The target is the divalent-cation tolerance protein CutA. Its binding site combines a loop carrying proline, tyrosine and aspartate with neighboring helices and strands, which offer acidic, aliphatic and aromatic side chains.

Target sequence: MTVQDLVVVYATFPDKDLAREVGRAAVEARLAACVNILPMAFSIYAWEGEVHDADETVAIFKTRTVQVDALMAEIIRLHPYDVPGMVALPVVAAPENYADWIRFETGAPFPPPPPVEEPPED

The binder is a nanobody (VHH) with the starting sequence: QVQLVESGGGLVQAGGSLRLSCAASGFTFSITIMRWYRQAPGKEREWVAAINLKSGSTYYADSVKGRFTISRDNAKNTVYLQMNSLKPEDTAVYYCNVLTGRGPGRGEQYWGQGTQVTVSA

Predicted structure:
């Protein structure tokens, strides 16, 4: 079964409190099925000709491809940075039941209808 | 130069109300998020409420939802925390916190000195 309809959005936040609130908002709005929050990351990045260090929080959102634009727009709307760090990454594989759960929790009209049984003979 | 000044703390009976203020001054970058934290004796500082000053969105810890309201006065760079139905468990020093936003990781975080809230039974 293909999972080309699934995407992970990887985003960084200044701390775990903000990541948790943005993550909760995204899940409540069904823009993501879940968010995994890694409370400590050391970020090293270039900006304005210098290399900087920061302590950040990573949030990993799991969703359907069709939700990515809306999810990223909501994260941007709630984010303090004028250049919020985030990327969308394709999912190359997932267990079928986990993929179906992501689809269901983000508003897909699933599960599929049960197989149609042939009418009983009289 | 950069200042966060909290005010409005005090002693109140359970069931009562208080309104905290946090005024920000001296910032050269846009403040994007203002937050309230609290710290009770012997406990870690905990997040209470936040307001995004660009979008107007507000967020609350579960322990205060429905009782506390964060709001802002755009003209004054001031946020308020209206605290209703106060409980003895809300007793803490309340701290204002601001986040600024510039670049992909240059957000800076600033703290005020705190204001004491004491809720008596």
């Amino acid at each position: 079964m293909t999972v080309q309809d699934l995407v992970v959005v990887y985003a960084t936040f200044p701390d775990k409190d903000l990541a948790r609130e943005v993550g909760r908002a995204a899940v409540e709005a069904r823009l993501a099925a879940c968010v995994n929050i890694l409370p400590m990351a050391f970020s090293i990045y270039a900006w304005e000709g210098e290399v900087h260090d920061a302590d950040e929080t990573v949030a990993i959102f799991k969703t359907r491809t069709v939700q990515v634009d809306a999810l990223m727009a909501e994260i941007i709307r709630l984010h303090p940075y004028d250049v919020p760090g985030m990327v969308a990454l394709p999912v190359v594989a997932a267990p079928e039941n986990y993929a179906d759960w992501i689809r269901f929790e983000t508003g897909a009209p699933f599960p599929p209808p049960p197989p149609v049984e042939e009418p009983p003979e009289d | 130069q950069v200042q966060l000044v909290e005010s409005g703390g005090g002693l109140v009976q359970a069931g009562g109300s208080l309104r905290l203020s946090c005024a920000a001054s001296g910032f050269t970058f846009s403040i994007t998020i203002m937050r309230w934290y609290r710290q009770a004796p012997g406990k870690e500082r905990e997040w209470v409420a936040a307001i995004n000053l660009k979008s107007g969105s507000t967020y609350y810890a579960d322990s205060v939802k429905g009782r506390f309201t964060i709001s802002r006065d755009n003209a004054k760079n001031t946020v308020y925390l209206q605290m209703n139905s106060l409980k003895p468990e809300d007793t803490a020093v309340y701290y204002c916190n601001v986040l600024t936003g510039r670049g992909p990781g240059r957000g800076e975080q600033y703290w005020g000195q705190g204001t004491q809230v004491t809720v008596s039974a």

Residues are numbered sequentially along each chain, not by an antibody scheme. All structures and effects described here are computed predictions, and real binding may differ.

In the starting design, CDR1 meets target D15, L18 and P80, the framework touches target D17, and CDR2 lies against target E21, R77 and L78. CDR3 reaches from target P80 and D82 to target Y45 and W47. Every replacement is in the binder, and each mutant is compared with the reference, the best design up to that point.

R35F+G101D is computed to be unfavorable. In the reference, R35 of CDR1 forms a salt bridge with target D15, and G101 of CDR3 grazes target P80, Y81 and D82. Phenylalanine cannot keep the bridge, and aspartate would bring a negative charge near target D82. Either could be responsible, but the mutant cannot be placed reliably on the target.

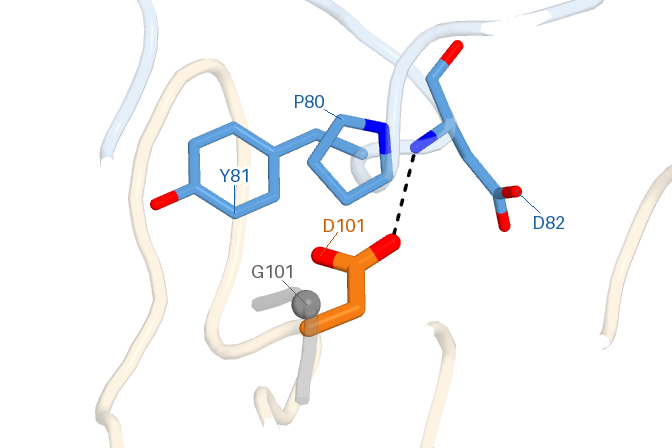
G101D is shown with target P80, Y81 and D82, with the old side chain in gray, the new one in orange and target residues in blue. Throughout, dashed lines are the polar contacts of just the one model drawn; the text goes by what most predictions agree on, which may be fewer bonds.

N52T+G105D is predicted to destabilize the complex severely. N52 of CDR2 hydrogen-bonds to the backbone of target R77 and L78, while the backbone of CDR3 G105 bonds to target Y45. No dependable arrangement emerges for the mutant. The shorter, branched threonine may fail to reach the target backbone, and aspartate may sit poorly beside an aromatic surface.

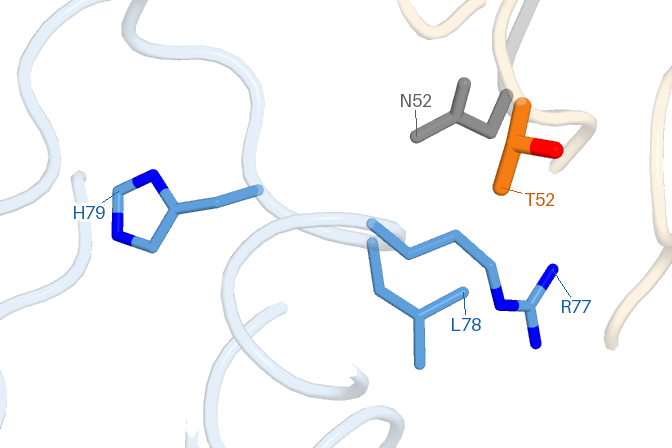
N52T is shown near target R77, L78 and H79, with the mutant laid onto the reference pose.

With G101L+R106Y, both in CDR3, the nanobody is predicted to bind more weakly. Binder G101 lies at the edge of target P80, Y81 and D82, and binder R106 bonds through its backbone to target Y45. Tyrosine could in principle keep that bond, so crowding by leucine or loss of the arginine side chain may matter more. The new contacts are too uncertain to say which.

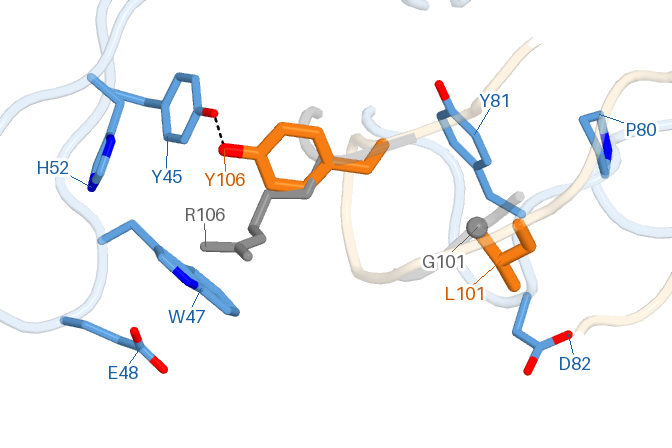
G101L+R106Y is shown among target residues including Y45, W47, P80, Y81 and D82.

L99I is predicted to be harmless but no real help, and it is not retained. Leucine and isoleucine at this CDR3 position both rest against target P80. They are equal in size and similarly nonpolar, which probably lets either cover the proline ring.

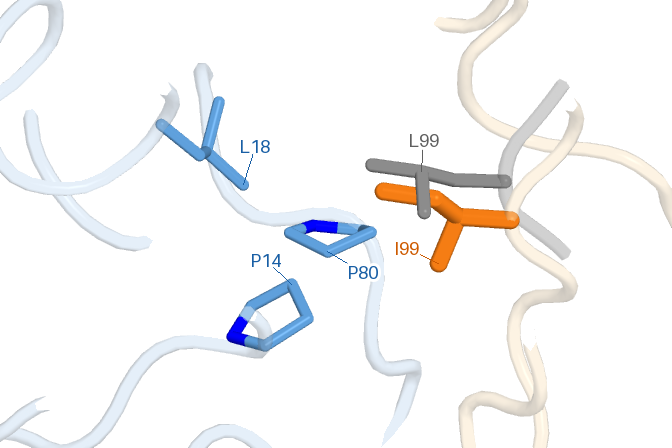
L99I is shown beside target P14, L18 and P80.

By the model, T32S+G105S is less likely to bind. T32 of CDR1 both hydrogen-bonds to the backbone of target P80 and leans on that residue, while the binder G105 backbone bonds to target Y45. Serine keeps the hydroxyl of threonine but lacks its methyl group, and in place of glycine it restricts the backbone. With the mutant's position unresolved, neither effect can be singled out.

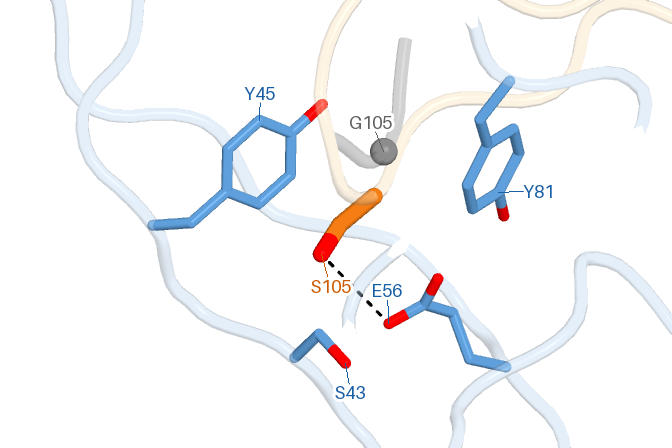
G105S is shown with target S43, Y45, E56 and Y81.

N52G is computed to be strongly unfavorable. It removes the CDR2 amide that bonds to the backbone of target R77 and L78, and the model no longer settles on a bound arrangement. This single replacement shows that the asparagine matters, probably because it anchors CDR2 to backbone groups exposed at the end of a target helix.

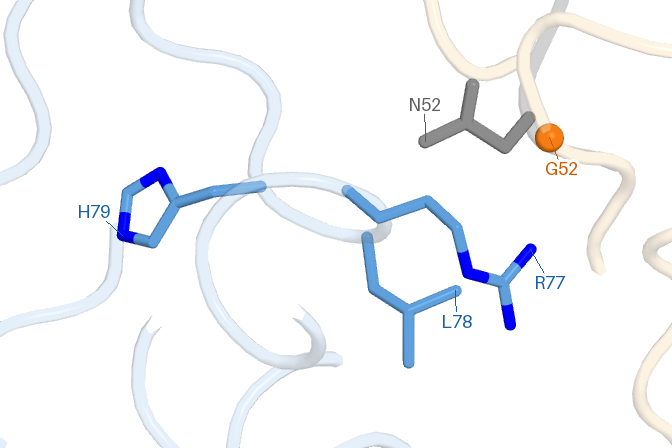
N52G is superimposed on the reference pose beside target R77, L78 and H79.

Much weaker binding is predicted for R35G+G103R. In the reference, binder R35 pairs with target D15, and the backbone of CDR3 G103 bonds to target D82. Glycine cannot form the salt bridge, and arginine, although complementary in charge to target D82, may distort the CDR3 turn. The mutant gives no trustworthy contacts to distinguish these explanations.

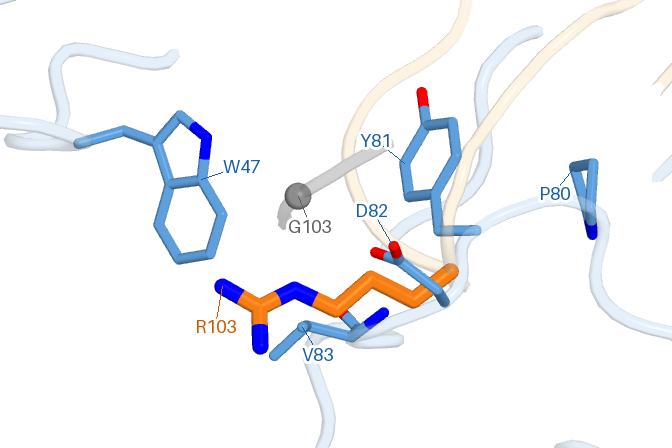
G103R is overlaid on the reference pose with target W47, P80, Y81, D82 and V83.

S30R+I33M is predicted to stabilize the complex and becomes the reference. S30 of CDR1 has no steady partner, whereas arginine reaches target D82 and forms a salt bridge. Binder M33 covers target L18 and P80, as isoleucine does. The new charge pair is a plausible source of the gain, despite loss of the bond from binder G103 to target D82, but the flexible methionine may also contribute.

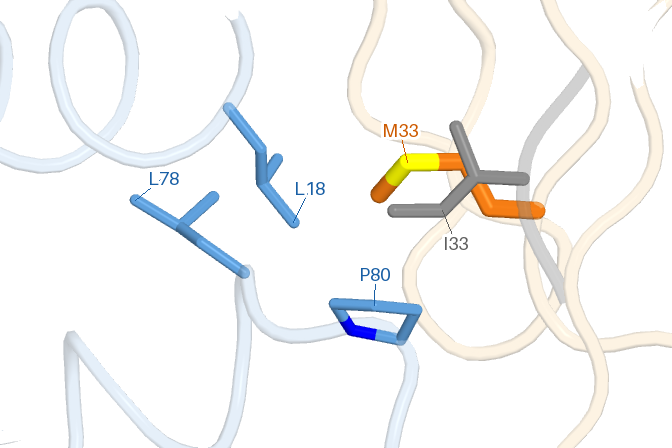
I33M is shown against target L18, L78 and P80.

N52K+S55D, in CDR2, is predicted to be very harmful. Binder N52 bonds to the backbone of target R77 and L78, and binder S55 touches target R77 and bonds to its backbone. The mutant has no well-defined placement. Lysine probably cannot reproduce the geometry of the amide, and aspartate, though it might attract arginine, cannot donate a hydrogen bond to a backbone carbonyl.

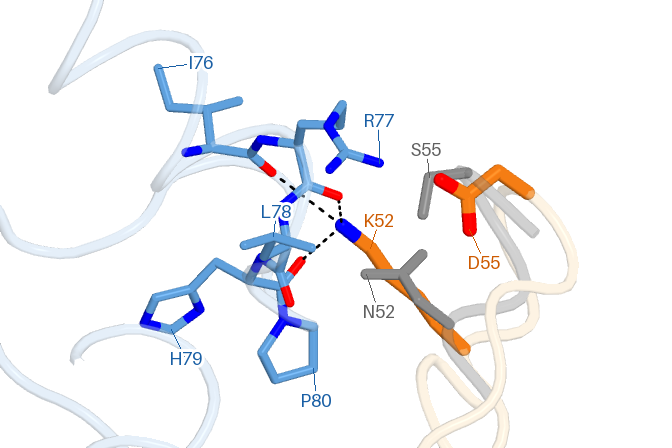
N52K+S55D is shown along target I76, R77, L78, H79 and P80.

The L99I+G101A mutant is predicted to bind more tightly, and both replacements are carried forward. Locally little changes: binder I99 still meets target P80, and A101 only brushes target P80, Y81 and D82. Elsewhere, binder Q109 gains a hydrogen bond to target D15, while binder R106 loses contact with target W47. Because L99I alone is neutral in the starting design, alanine or the combination may act by adjusting the shape of CDR3.

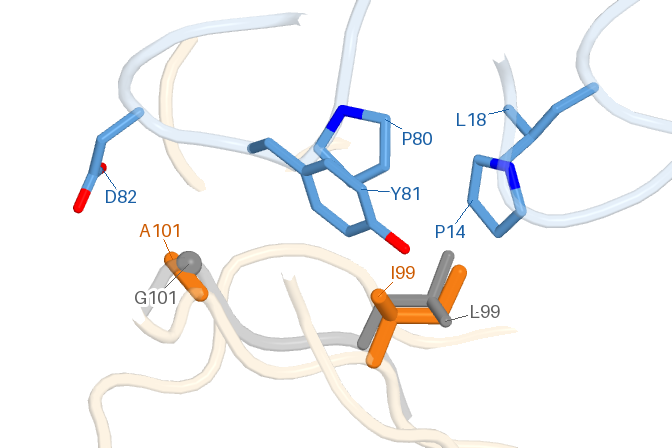
L99I+G101A is shown with target P14, L18, P80, Y81 and D82.

G107L makes binding far less likely, by the model. G107 of CDR3 has only a glancing contact with target Y81, and the mutant cannot be positioned with confidence. So light a contact does not explain the loss by itself. There may be no room for leucine, or the loop may need a backbone conformation that favors glycine.

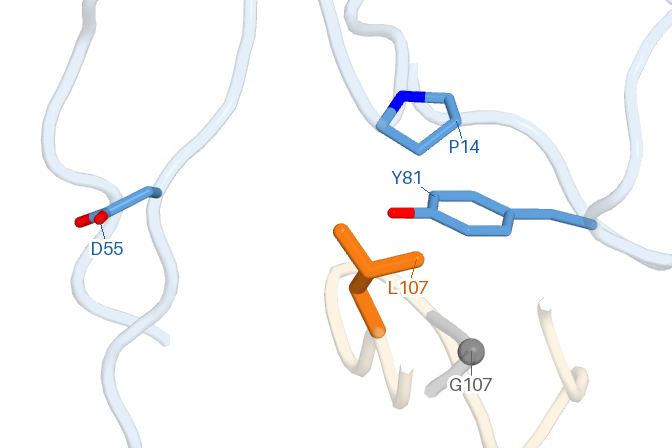
G107L is shown near target P14, D55 and Y81.

For S57Y, the computed effect is highly unfavorable. The small hydroxyl side chain of CDR2 S57 hydrogen-bonds to target R77. Tyrosine carries its hydroxyl much farther out on a rigid ring, so it probably loses this bond and may crowd the helix, although its actual placement remains uncertain.

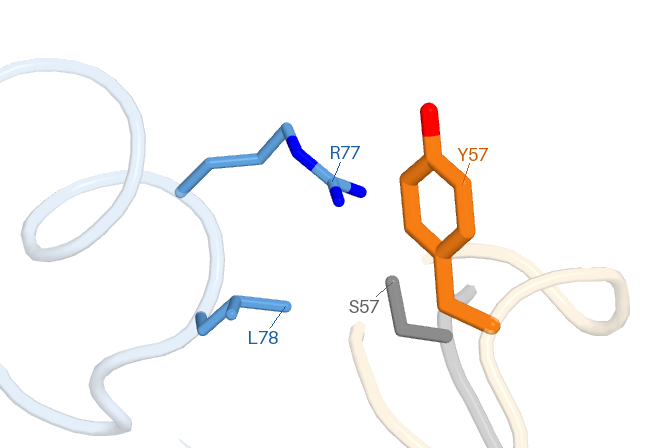
S57Y is laid onto the reference pose next to target R77 and L78.

Y59F is predicted to be helpful and joins the reference. Before the replacement, this CDR2 tyrosine contacts target L78; afterward, phenylalanine lies against both target L78 and E21. Removing the hydroxyl may let the ring settle more closely on the leucine and the nonpolar part of the glutamate.

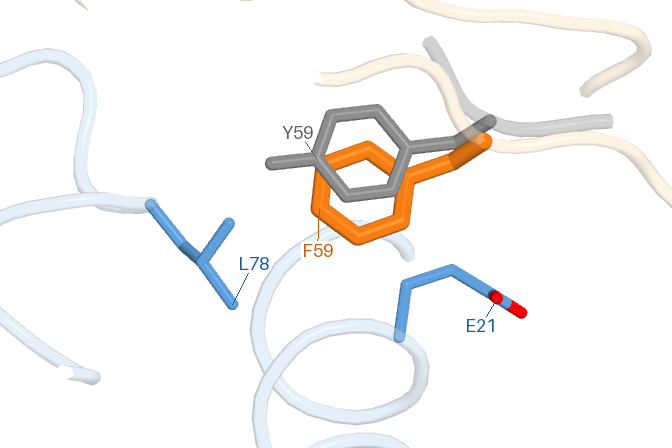
Y59F is shown with target E21 and L78.

F59M+P104M is computed to be favorable, and the pair is kept. Binder M59 retains target L78 but gives up E21. In CDR3, P104 touches target W47, whereas M104 also reaches target V83, suggesting that a longer, flexible side chain suits this nonpolar patch. Binder K54 and R102 gain contacts with target P80 and W47, respectively, and binder G103 regains its bond to target D82. A backbone bond between binder G105 and target V83 is lost. The benefit cannot be assigned to either methionine alone.

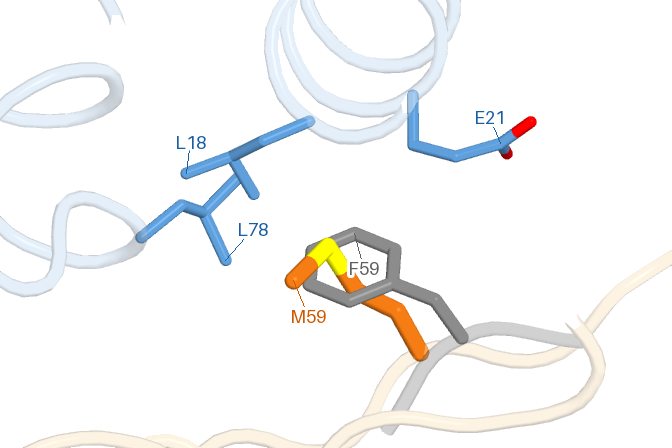
F59M is shown beside target L18, E21 and L78.

G105A leaves predicted binding essentially unchanged, so the reference keeps glycine. Binder G105 skims target Y45 and W47, while alanine makes firmer contact with that tryptophan. Binder R106, however, loses contact with target A54, and the two changes may offset each other.

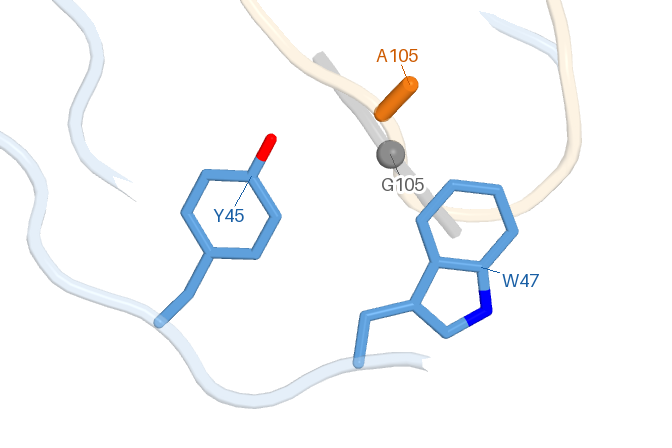
G105A is shown next to target Y45 and W47.

I99T+G105L is predicted to destabilize the complex greatly. Binder I99 spans target P14 and P80, but the smaller, more polar threonine keeps only P80. Binder L105 engages target Y45, W47 and V83, yet its neighbors let go: R102 leaves target W47, and the backbones of G103 and R106 lose their bonds to target D82 and Y45. Binder M59 gains target E21, while binder D62 approaches the like-charged target E28. Leucine may displace CDR3, though threonine could share responsibility.

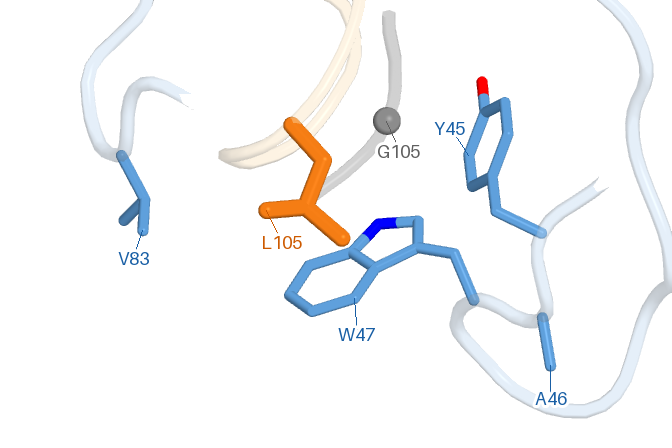
G105L is shown with target Y45, A46, W47 and V83.

The best design overall carries S30R+I33M+Y59M+L99I+G101A+P104M and is predicted to bind much more tightly than the starting nanobody.

Final sequence: QVQLVESGGGLVQAGGSLRLSCAASGFTFRITMMRWYRQAPGKEREWVAAINLKSGSTMYADSVKGRFTISRDNAKNTVYLQMNSLKPEDTAVYYCNVITARGMGRGEQYWGQGTQVTVSA

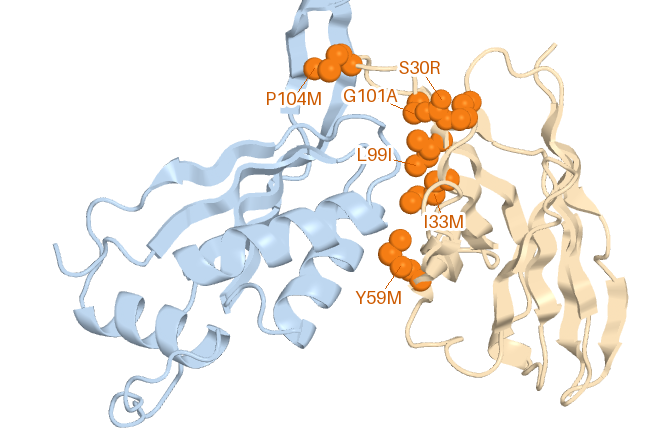
The whole final complex is shown with the target in pale blue, the binder in pale orange and the side chains that differ from the start as orange spheres.

The predictions favor a binder that surrounds target P80 with moderately sized side chains and hydrogen-bonds to the nearby backbone. Binder T32, M33, K54 and I99 cover the proline, while N52, S55 and S57 hold the helix end around target R77. Single replacements give the clearest support for an amide at binder position 52 and a small hydroxyl at 57.

The acidic residues of the site are best met by positive or hydrogen-bonding partners: binder R30 for target D82, binder R35 and Q109 for target D15, and framework Y37 for target D17. Nonpolar side chains are favored at binder position 59, against target L78, and at 104, against target W47 and V83. Apart from position 59, these preferences rest on paired replacements or modelled contacts alone.

In CDR3, the predictions favor keeping several positions small: alanine at 101, glycine at 103 and 107, and glycine or alanine at 105. This presumably lets the loop backbone reach target Y45, Y81 and D82. They argue against bulky or acidic replacements at these positions, against removing binder R35, and against disturbing the short polar side chains of CDR2.